User: An arginine sits beside a hydrophobic patch on my target, a DUF2922 domain-containing protein from Moorella thermoacetica. How does a nanobody meet this site?

Target: MPTKRLELIFQNAAGRRTTLVIQEPRENLTEADVRAAMDLILARNIFTSPGGDLTAITGARIVTRDVTDIIAS

Starting nanobody: QVQLQESGGGLVQAGGSLRLSCAVSGSSSFIIAEGWYRQAPGKQREFVASIILGELKFYRDSVKGRFTISRDNAKNTVYLQMNSLKPEDTAVYYCNAVARADSYGGGPLEYWGQGTQVTVSS

In silico complex, binder last:
């Protein structure tokens, strides 16, 4: 079965990107849910990266990994 | 709407452990975050821990490594496991939930429990 992760991509105070990762996100998450969560992370200022506090949302994406063994072990 | 009921507080000696529970009822499809705050007498309420989208966990620095937030999706219940308790952890602990507003353009809706007292004796 393919595996999925949700990447929440922010900009920090140093102008660099910081990505928070959720493994195997719930199937019923909507764009509105994800945006609301990211807005909350910014508004509460509860995460600090090496490049400083998070300052903006850059984006969010679902990354799907599908592995087919050509030679089975 | 959303209702929060805390339990598990009490009196414990320093070095001891307690587990707080927060039962969430009323709505679960729009909850984007749950968390715990605390307030000691004469102090402002302060952040303790949060779990966002059921997975991302954040902690106040002073509790990191001692407290663990978790969620049981089947029971719709959020937990705060508090280990290695210190007298300075004495406070009323409040469960918090944040929901996405039903209508677009609205800000998040915050819900608070009634609080549960944690007292840590030296």
């Amino acid at each position: 079965m393919p595996t999925k992760r949700l990447e929440l991509i922010f900009q920090n105070a140093a102008g660099r990107r910081t990505t928070l990762v959720i493994q195997e996100p719930r199937e019923n998450l909507t764009e509105a849910d994800v945006r609301a969560a990211m807005d909350l992370i910014l508004a509460r200022n509860i995460f600090t990266s090496p490049g400083g506090d998070l300052t903006a949302i850059t984006g969010a994406r679902i990354v799907t990994r599908d592995v087919t063994d050509i030679i089975a072990s | 709407q959303v209702q929060l009921q805390e339990s598990g507080g009490g009196l414990v000696q320093a070095g001891g452990s307690l587990r707080l529970s927060c039962a969430v009822s009323g709505s679960s499809s729009f909850i984007i975050a749950e968390g715990w705050y605390r307030q000691a007498p004469g102090k402002q309420r302060e952040f303790v821990a949060s779990i966002i989208l059921g997975e991302l966990k954040f902690y106040r620095d002073s509790v990191k490594g001692r407290f663990t937030i978790s969620r049981d999706n089947a029971k719709n219940t959020v937990y705060l496991q508090m280990n290695s308790l210190k007298p300075e952890d004495t406070a009323v602990y409040y469960c918090n939930a944040v929901a996405r507003a039903d209508s677009y353009g609205g800000g998040p809706l915050e819900y608070w429990g009634q609080g549960t007292q944690v007292t840590v004796s030296s």

Expert: That arginine, the target's Arg44, pairs with the binder's Asn96 and Glu110, while CDR2 covers the neighboring patch. Numbering is sequential along each chain, not by an antibody scheme. All structures and outcomes here are computed, and none is measured.

User: Each trial builds on the best design so far, the parent. What about L56I with V98E? In CDR2, Leu56 contacts the target's Leu20 and Ile22; in CDR3, Val98 contacts its Leu40.

Expert: Predicted affinity holds level, so the parent stays. Ile56 also reaches the target's Ile41, and Glu98 forms a salt bridge with its Arg44. But the pose shifts and the binder's Phe58 leaves the target's Ile46 and Phe47, perhaps canceling the gains.

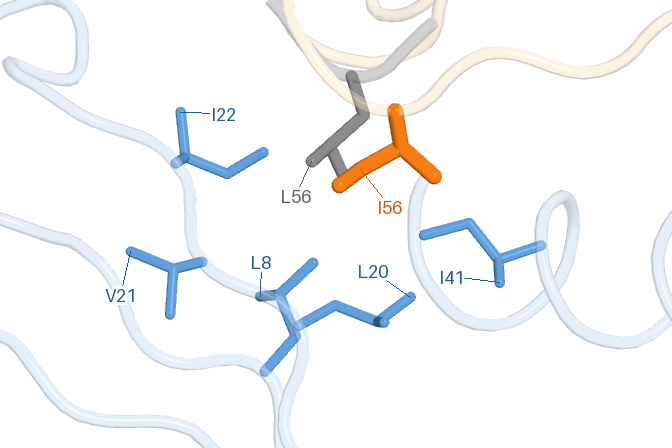
L56I near the target's Leu20, Ile22 and Ile41, with the old side chain gray, the new one orange and target residues blue. Only one of the repeated predictions is pictured each time, with dashes for its possible hydrogen bonds; the text goes by what most predictions agree on, which may be fewer bonds.

User: And G54D with R100K? Gly54 in CDR2 grazes the target's Arg26; Arg100 in CDR3 lies against its Ala32, Asp33 and Ala36, salt-bridging to the aspartate.

Expert: The pair is computed to be neutral and is dropped. Asp54 gains a salt bridge to the target's Arg26, while Lys100 keeps its own but loses the packing, possibly an even trade.

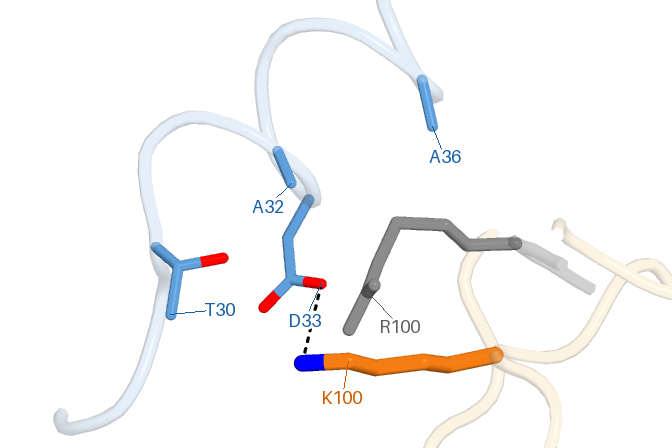
R100K beside the target's Ala32, Asp33 and Ala36.

User: Suppose R100K comes with F58N, replacing the CDR2 ring that rests on the target's Ile46 and Phe47?

Expert: Predicted affinity falls. Asn58 hydrogen-bonds to the target's Ile46 backbone and still meets its Phe47, and Lys100 keeps the salt bridge. Since R100K also appears in a neutral pair, the lost hydrophobic ring is the likelier cause.

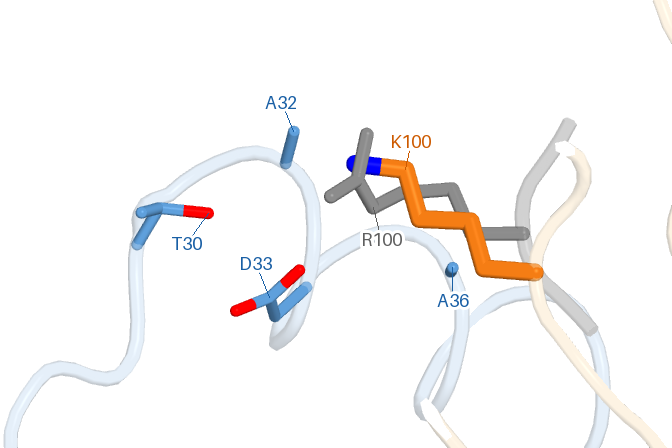
R100K with the target's Thr30, Ala32, Asp33 and Ala36.

User: How about I52V and L56A in CDR2? Ile52 touches the target's Ile41, and Leu56 its Leu20 and Ile22.

Expert: Predicted affinity is lower. Val52 keeps that contact and adds the target's Ala37, but Ala56 no longer reaches its Leu20. Two smaller side chains probably leave the patch underfilled.

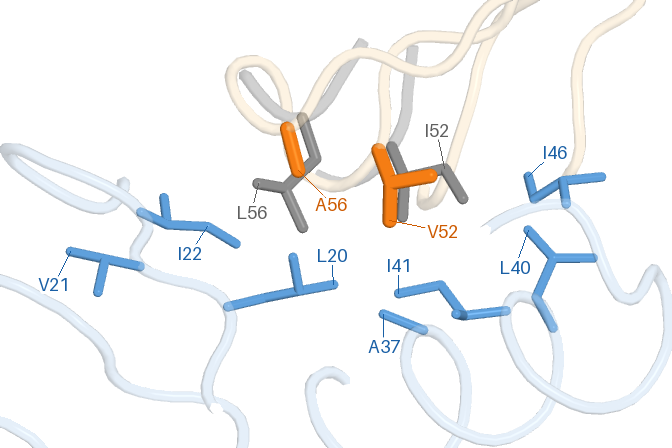
I52V and L56A among the target's Leu20, Ile22, Ala37 and Ile41.

User: What of N96Q and V98W in CDR3? Asn96 hydrogen-bonds to the target's Arg44, and Val98 meets its Leu40.

Expert: Predicted affinity barely moves, and neither change is kept. Gln96 only brushes the target's Arg44, while Trp98 stays on its Leu40. Position 98 seems to have room for bulk.

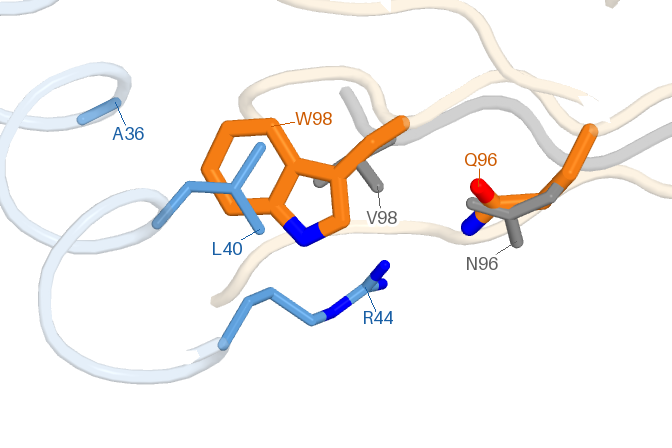
V98W and N96Q near the target's Leu40 and Arg44.

User: Take L56Q with R100I, altering the leucine on the target's Leu20 and Ile22 and the arginine paired with its Asp33.

Expert: This is computed to be highly unfavorable, and no reliable pose emerges. A polar amide over hydrophobic residues and a lost charge pair could each contribute.

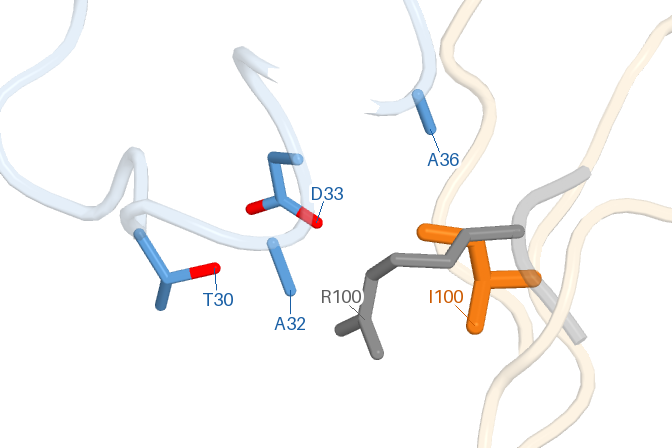
R100I overlaid on the parent's pose, near the target's Asp33 and Ala36.

User: And E55T with L56M? Both old CDR2 residues lean on the target's Ile22, and Leu56 on its Leu20 too.

Expert: Predicted affinity falls. Met56 spreads to the target's Leu8 and Val21 as well, while Thr55 only skims its Ile22 and Gln23. The contacts don't explain the loss, though flexible methionine may fit less snugly.

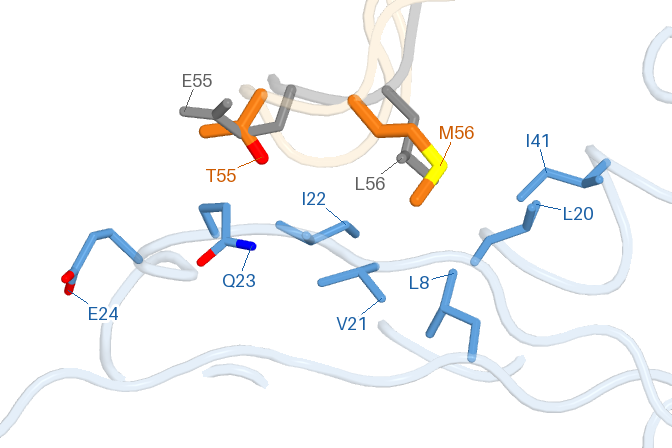
L56M and E55T along the target's Leu8, Leu20, Val21, Ile22 and Gln23.

User: What if L56M accompanies I52W, replacing the isoleucine against the target's Ile41?

Expert: Predicted affinity is far lower. Trp52 contacts the target's Leu40, Ile41 and Ile46, and Met56 retains leucine's partners, but the binder's Asn96 loses its hydrogen bond to the target's Arg44. The large ring may crowd the interface.

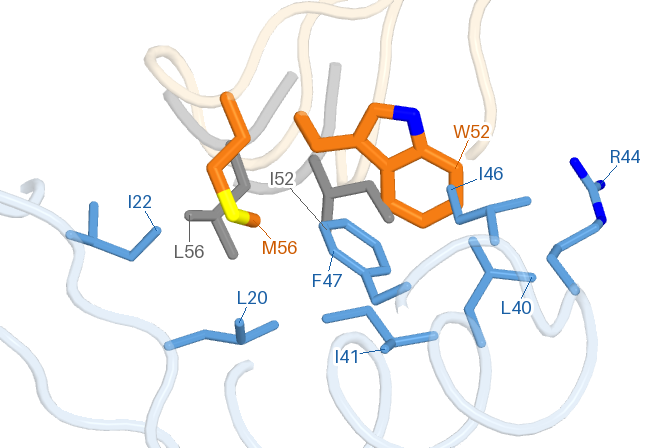
I52W and L56M facing the target's Leu20, Ile22, Leu40, Ile41 and Ile46.

User: How do F58L and R100Y fare? Phe58 covers the target's Ile46 and Phe47, and Arg100 pairs with its Asp33.

Expert: Predicted affinity is about the same, so the parent stands. Leu58 keeps both partners, suggesting that an aliphatic side chain can serve here. Tyr100 makes only glancing contact, so the salt bridge looks dispensable.

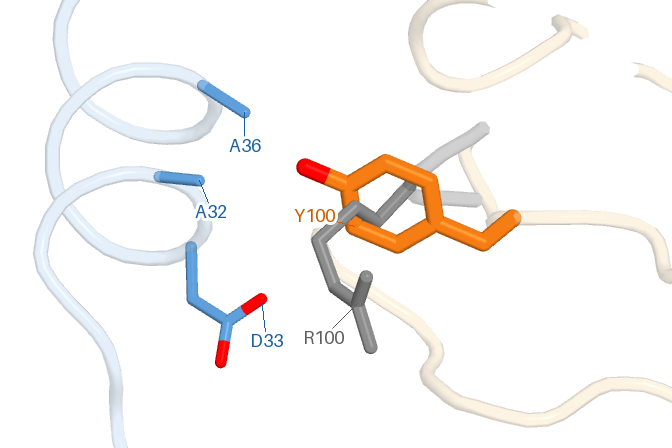
R100Y by the target's Ala32, Asp33 and Ala36, with the old binder overlaid on the new pose.

User: What about S29Y in CDR1 and S103R in CDR3? Neither serine has a steady target contact.

Expert: Predicted affinity rises, and this becomes the parent. Tyr29 just brushes the target's Asn28, Thr30 and Asp33, Arg103 finds no steady partner, and the binder's Ile32 gains the target's Ala37. These modest contacts leave the gain largely unexplained.

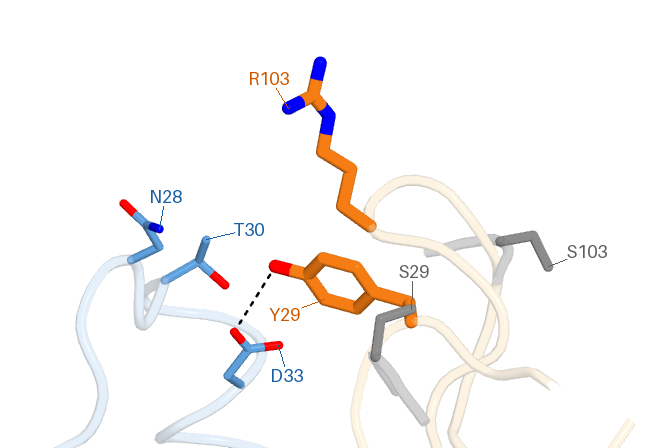
S29Y and S103R with the target's Asn28, Thr30 and Asp33.

User: And L53G with F58Y, both in CDR2? Leu53 contacts the target's Ile22 and Ala37; Phe58 now contacts its Leu20, Ile41, Ile46 and Phe47.

Expert: Predicted affinity falls sharply, and the binder cannot be placed with confidence. Glycine removes a hydrophobic side chain and tyrosine brings a hydroxyl to a nonpolar surface; either could be responsible.

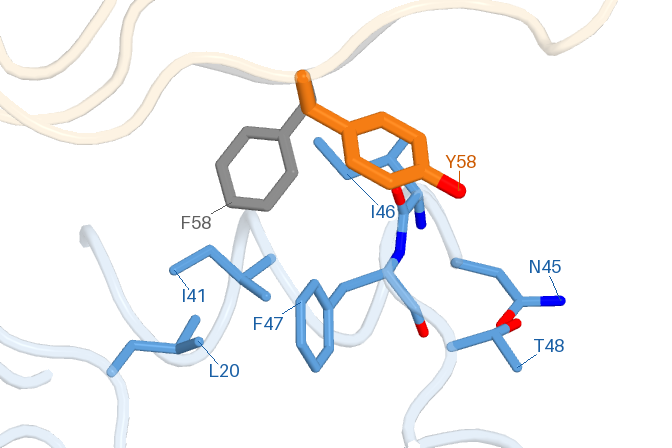
F58Y overlaid on the parent's pose, near the target's Leu20, Ile41, Ile46 and Phe47.

User: Consider V98N and R100G. Val98 sits on the target's Leu40, and Arg100 on its Ala32 and Asp33.

Expert: Predicted affinity is essentially unchanged, and the parent remains. Asn98 keeps its contact, while Gly100 forfeits the salt bridge. The binder's Phe30 loses its packing, but its Tyr29 and Ile31 gain backbone hydrogen bonds to the target's Arg26, which may compensate.

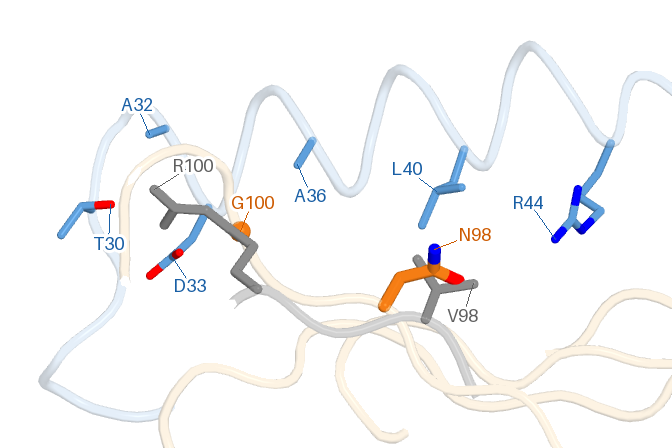
R100G and V98N near the target's Asp33, Ala36 and Leu40.

User: What do L53I and L56G do? Both leucines touch the target's Ile22, with Leu53 also on its Ala37 and Leu56 on its Leu20.

Expert: They are computed to be strongly unfavorable. Ile53 keeps its partners and adds the target's Arg26 and Leu29, whereas Gly56 hardly reaches its Ile22. Emptying position 56 is the more plausible cause.

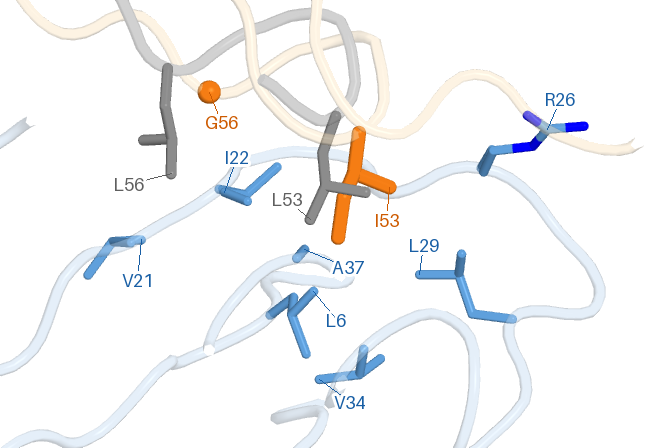
L53I and L56G near the target's Ile22, Arg26, Leu29 and Ala37.

User: And L56V with N96L, changing the leucine on the target's Leu20 and Ile22 and the asparagine bonded to its Arg44?

Expert: Predicted affinity is lower. Val56 retains only the target's Leu20, Leu96 has no steady partner, and the binder shifts, losing its Phe30 contacts. Shorter reach and the missing hydrogen bond may both count.

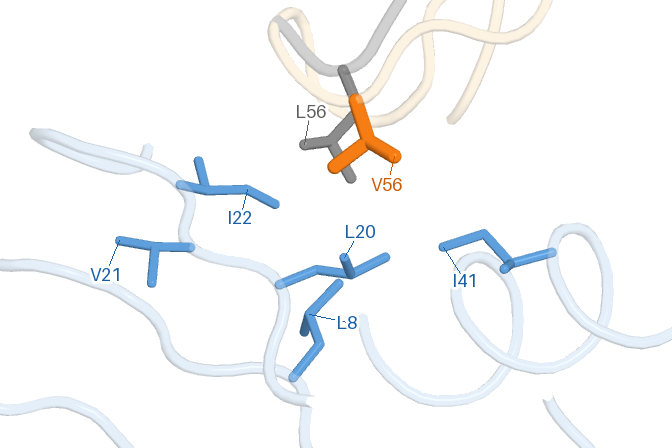
L56V beside the target's Leu20 and Ile22.

User: How about G54D with E55G? Gly54 has no steady contact here; Glu55 touches the target's Ile22 and hydrogen-bonds to its Gln23 backbone.

Expert: Predicted affinity is higher, and both changes carry forward. Asp54 forms a salt bridge with the target's Arg26, which also bonds to the binder's Ile31 backbone, while Gly55 makes little contact. G54D was neutral alongside R100K, so the gain may depend on its context, perhaps glycine's flexibility next door.

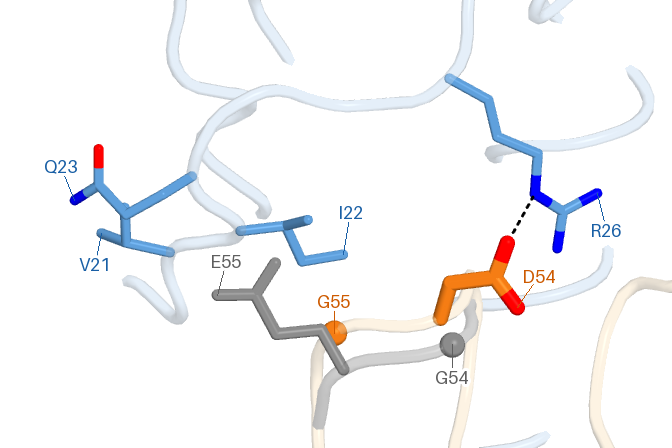
E55G and G54D by the target's Ile22, Gln23 and Arg26.

User: What about I52F with L56A? Ile52 now meets the target's Ala37 and Ile41, and Leu56 still covers its Leu20 and Ile22.

Expert: Predicted affinity falls steeply, leaving no trustworthy pose. As with tryptophan, a ring at position 52 may be too bulky, and alanine probably leaves a gap at 56.

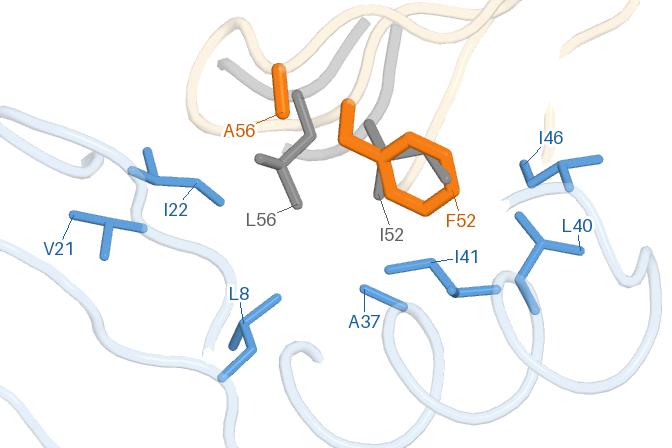
I52F and L56A overlaid on the parent's pose, near the target's Ile22, Ala37 and Ile41.

User: And L53K with G55Y? Leu53 lies against the target's Ile22 and Ala37, and Gly55 grazes its Ile22.

Expert: The pair is computed to be very unfavorable, with no dependable pose. Lysine would put a charge in a hydrophobic spot near the target's positive Arg26, and tyrosine might constrain the loop.

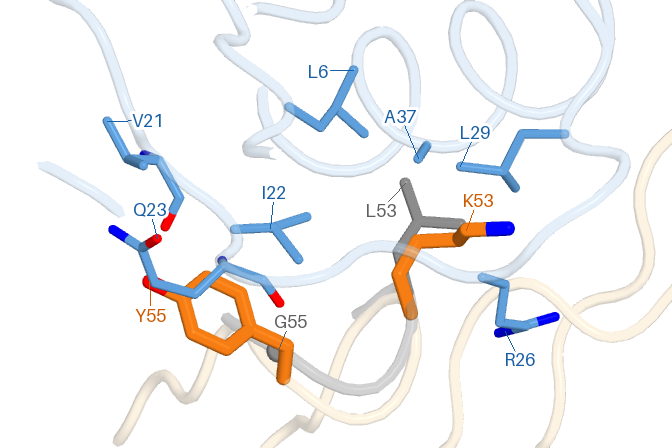
L53K and G55Y overlaid on the parent's pose, near the target's Ile22, Arg26 and Ala37.

User: What of E34D in CDR1 and P108Y in CDR3? Glu34 has no steady target contact, and Pro108 touches the target's Ala36.

Expert: Predicted affinity rises, making this the parent. Tyr108 covers the target's Ala36 and Leu40, and the binder's Arg103 now engages the target's Asn28 backbone and Asp33, though some packing is lost elsewhere. Wider coverage of the helix may help, but Asp34, still without a steady contact, could act indirectly.

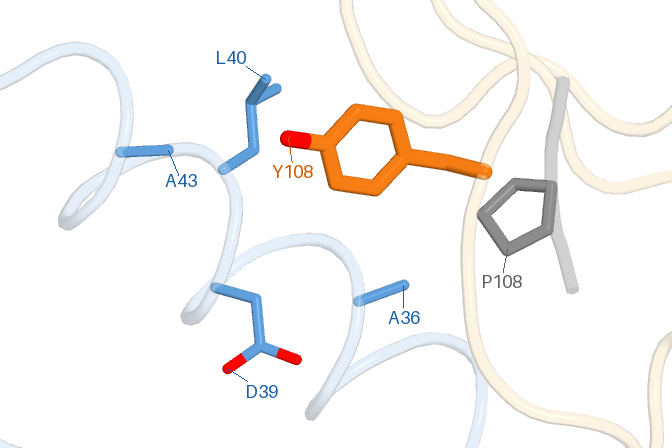
P108Y against the target's Ala36 and Leu40.

User: Which design is best overall?

Expert: That last one, carrying S29Y, E34D, G54D, E55G, S103R and P108Y. Its predicted affinity is far higher than the starting design's, and its interface is confidently modelled.

Final nanobody: QVQLQESGGGLVQAGGSLRLSCAVSGSSYFIIADGWYRQAPGKQREFVASIILDGLKFYRDSVKGRFTISRDNAKNTVYLQMNSLKPEDTAVYYCNAVARADRYGGGYLEYWGQGTQVTVSS

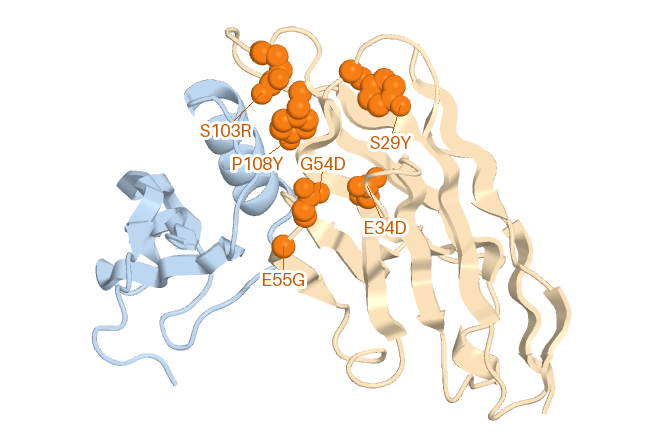
The whole final complex, with the target pale blue, the binder pale orange and side chains that differ from the start as orange spheres.

User: So what does this target want?

Expert: The predictions favor a closely fitted hydrophobic CDR2: Ile52 on the target's Ile41, Leu53 on its Ile22 and Ala37, Leu56 on its Leu20 and Ile22, and phenylalanine or leucine at 58 on its Ile46 and Phe47.

Around that core, they favor Asp54, next to Gly55, facing the target's Arg26, and Tyr108 over its Ala36 and Leu40. The best design also has Phe30 and Arg103 by the target's Asp33, and keeps Asn96 and Glu110 on its Arg44. Binder positions 98 and 100 appear tolerant.

The predictions disfavor designs with rings at binder position 52, glycine or lysine at 53, small residues, glutamine or methionine at 56, and asparagine or tyrosine at 58. Every change came in a pair, so these individual preferences remain inferences.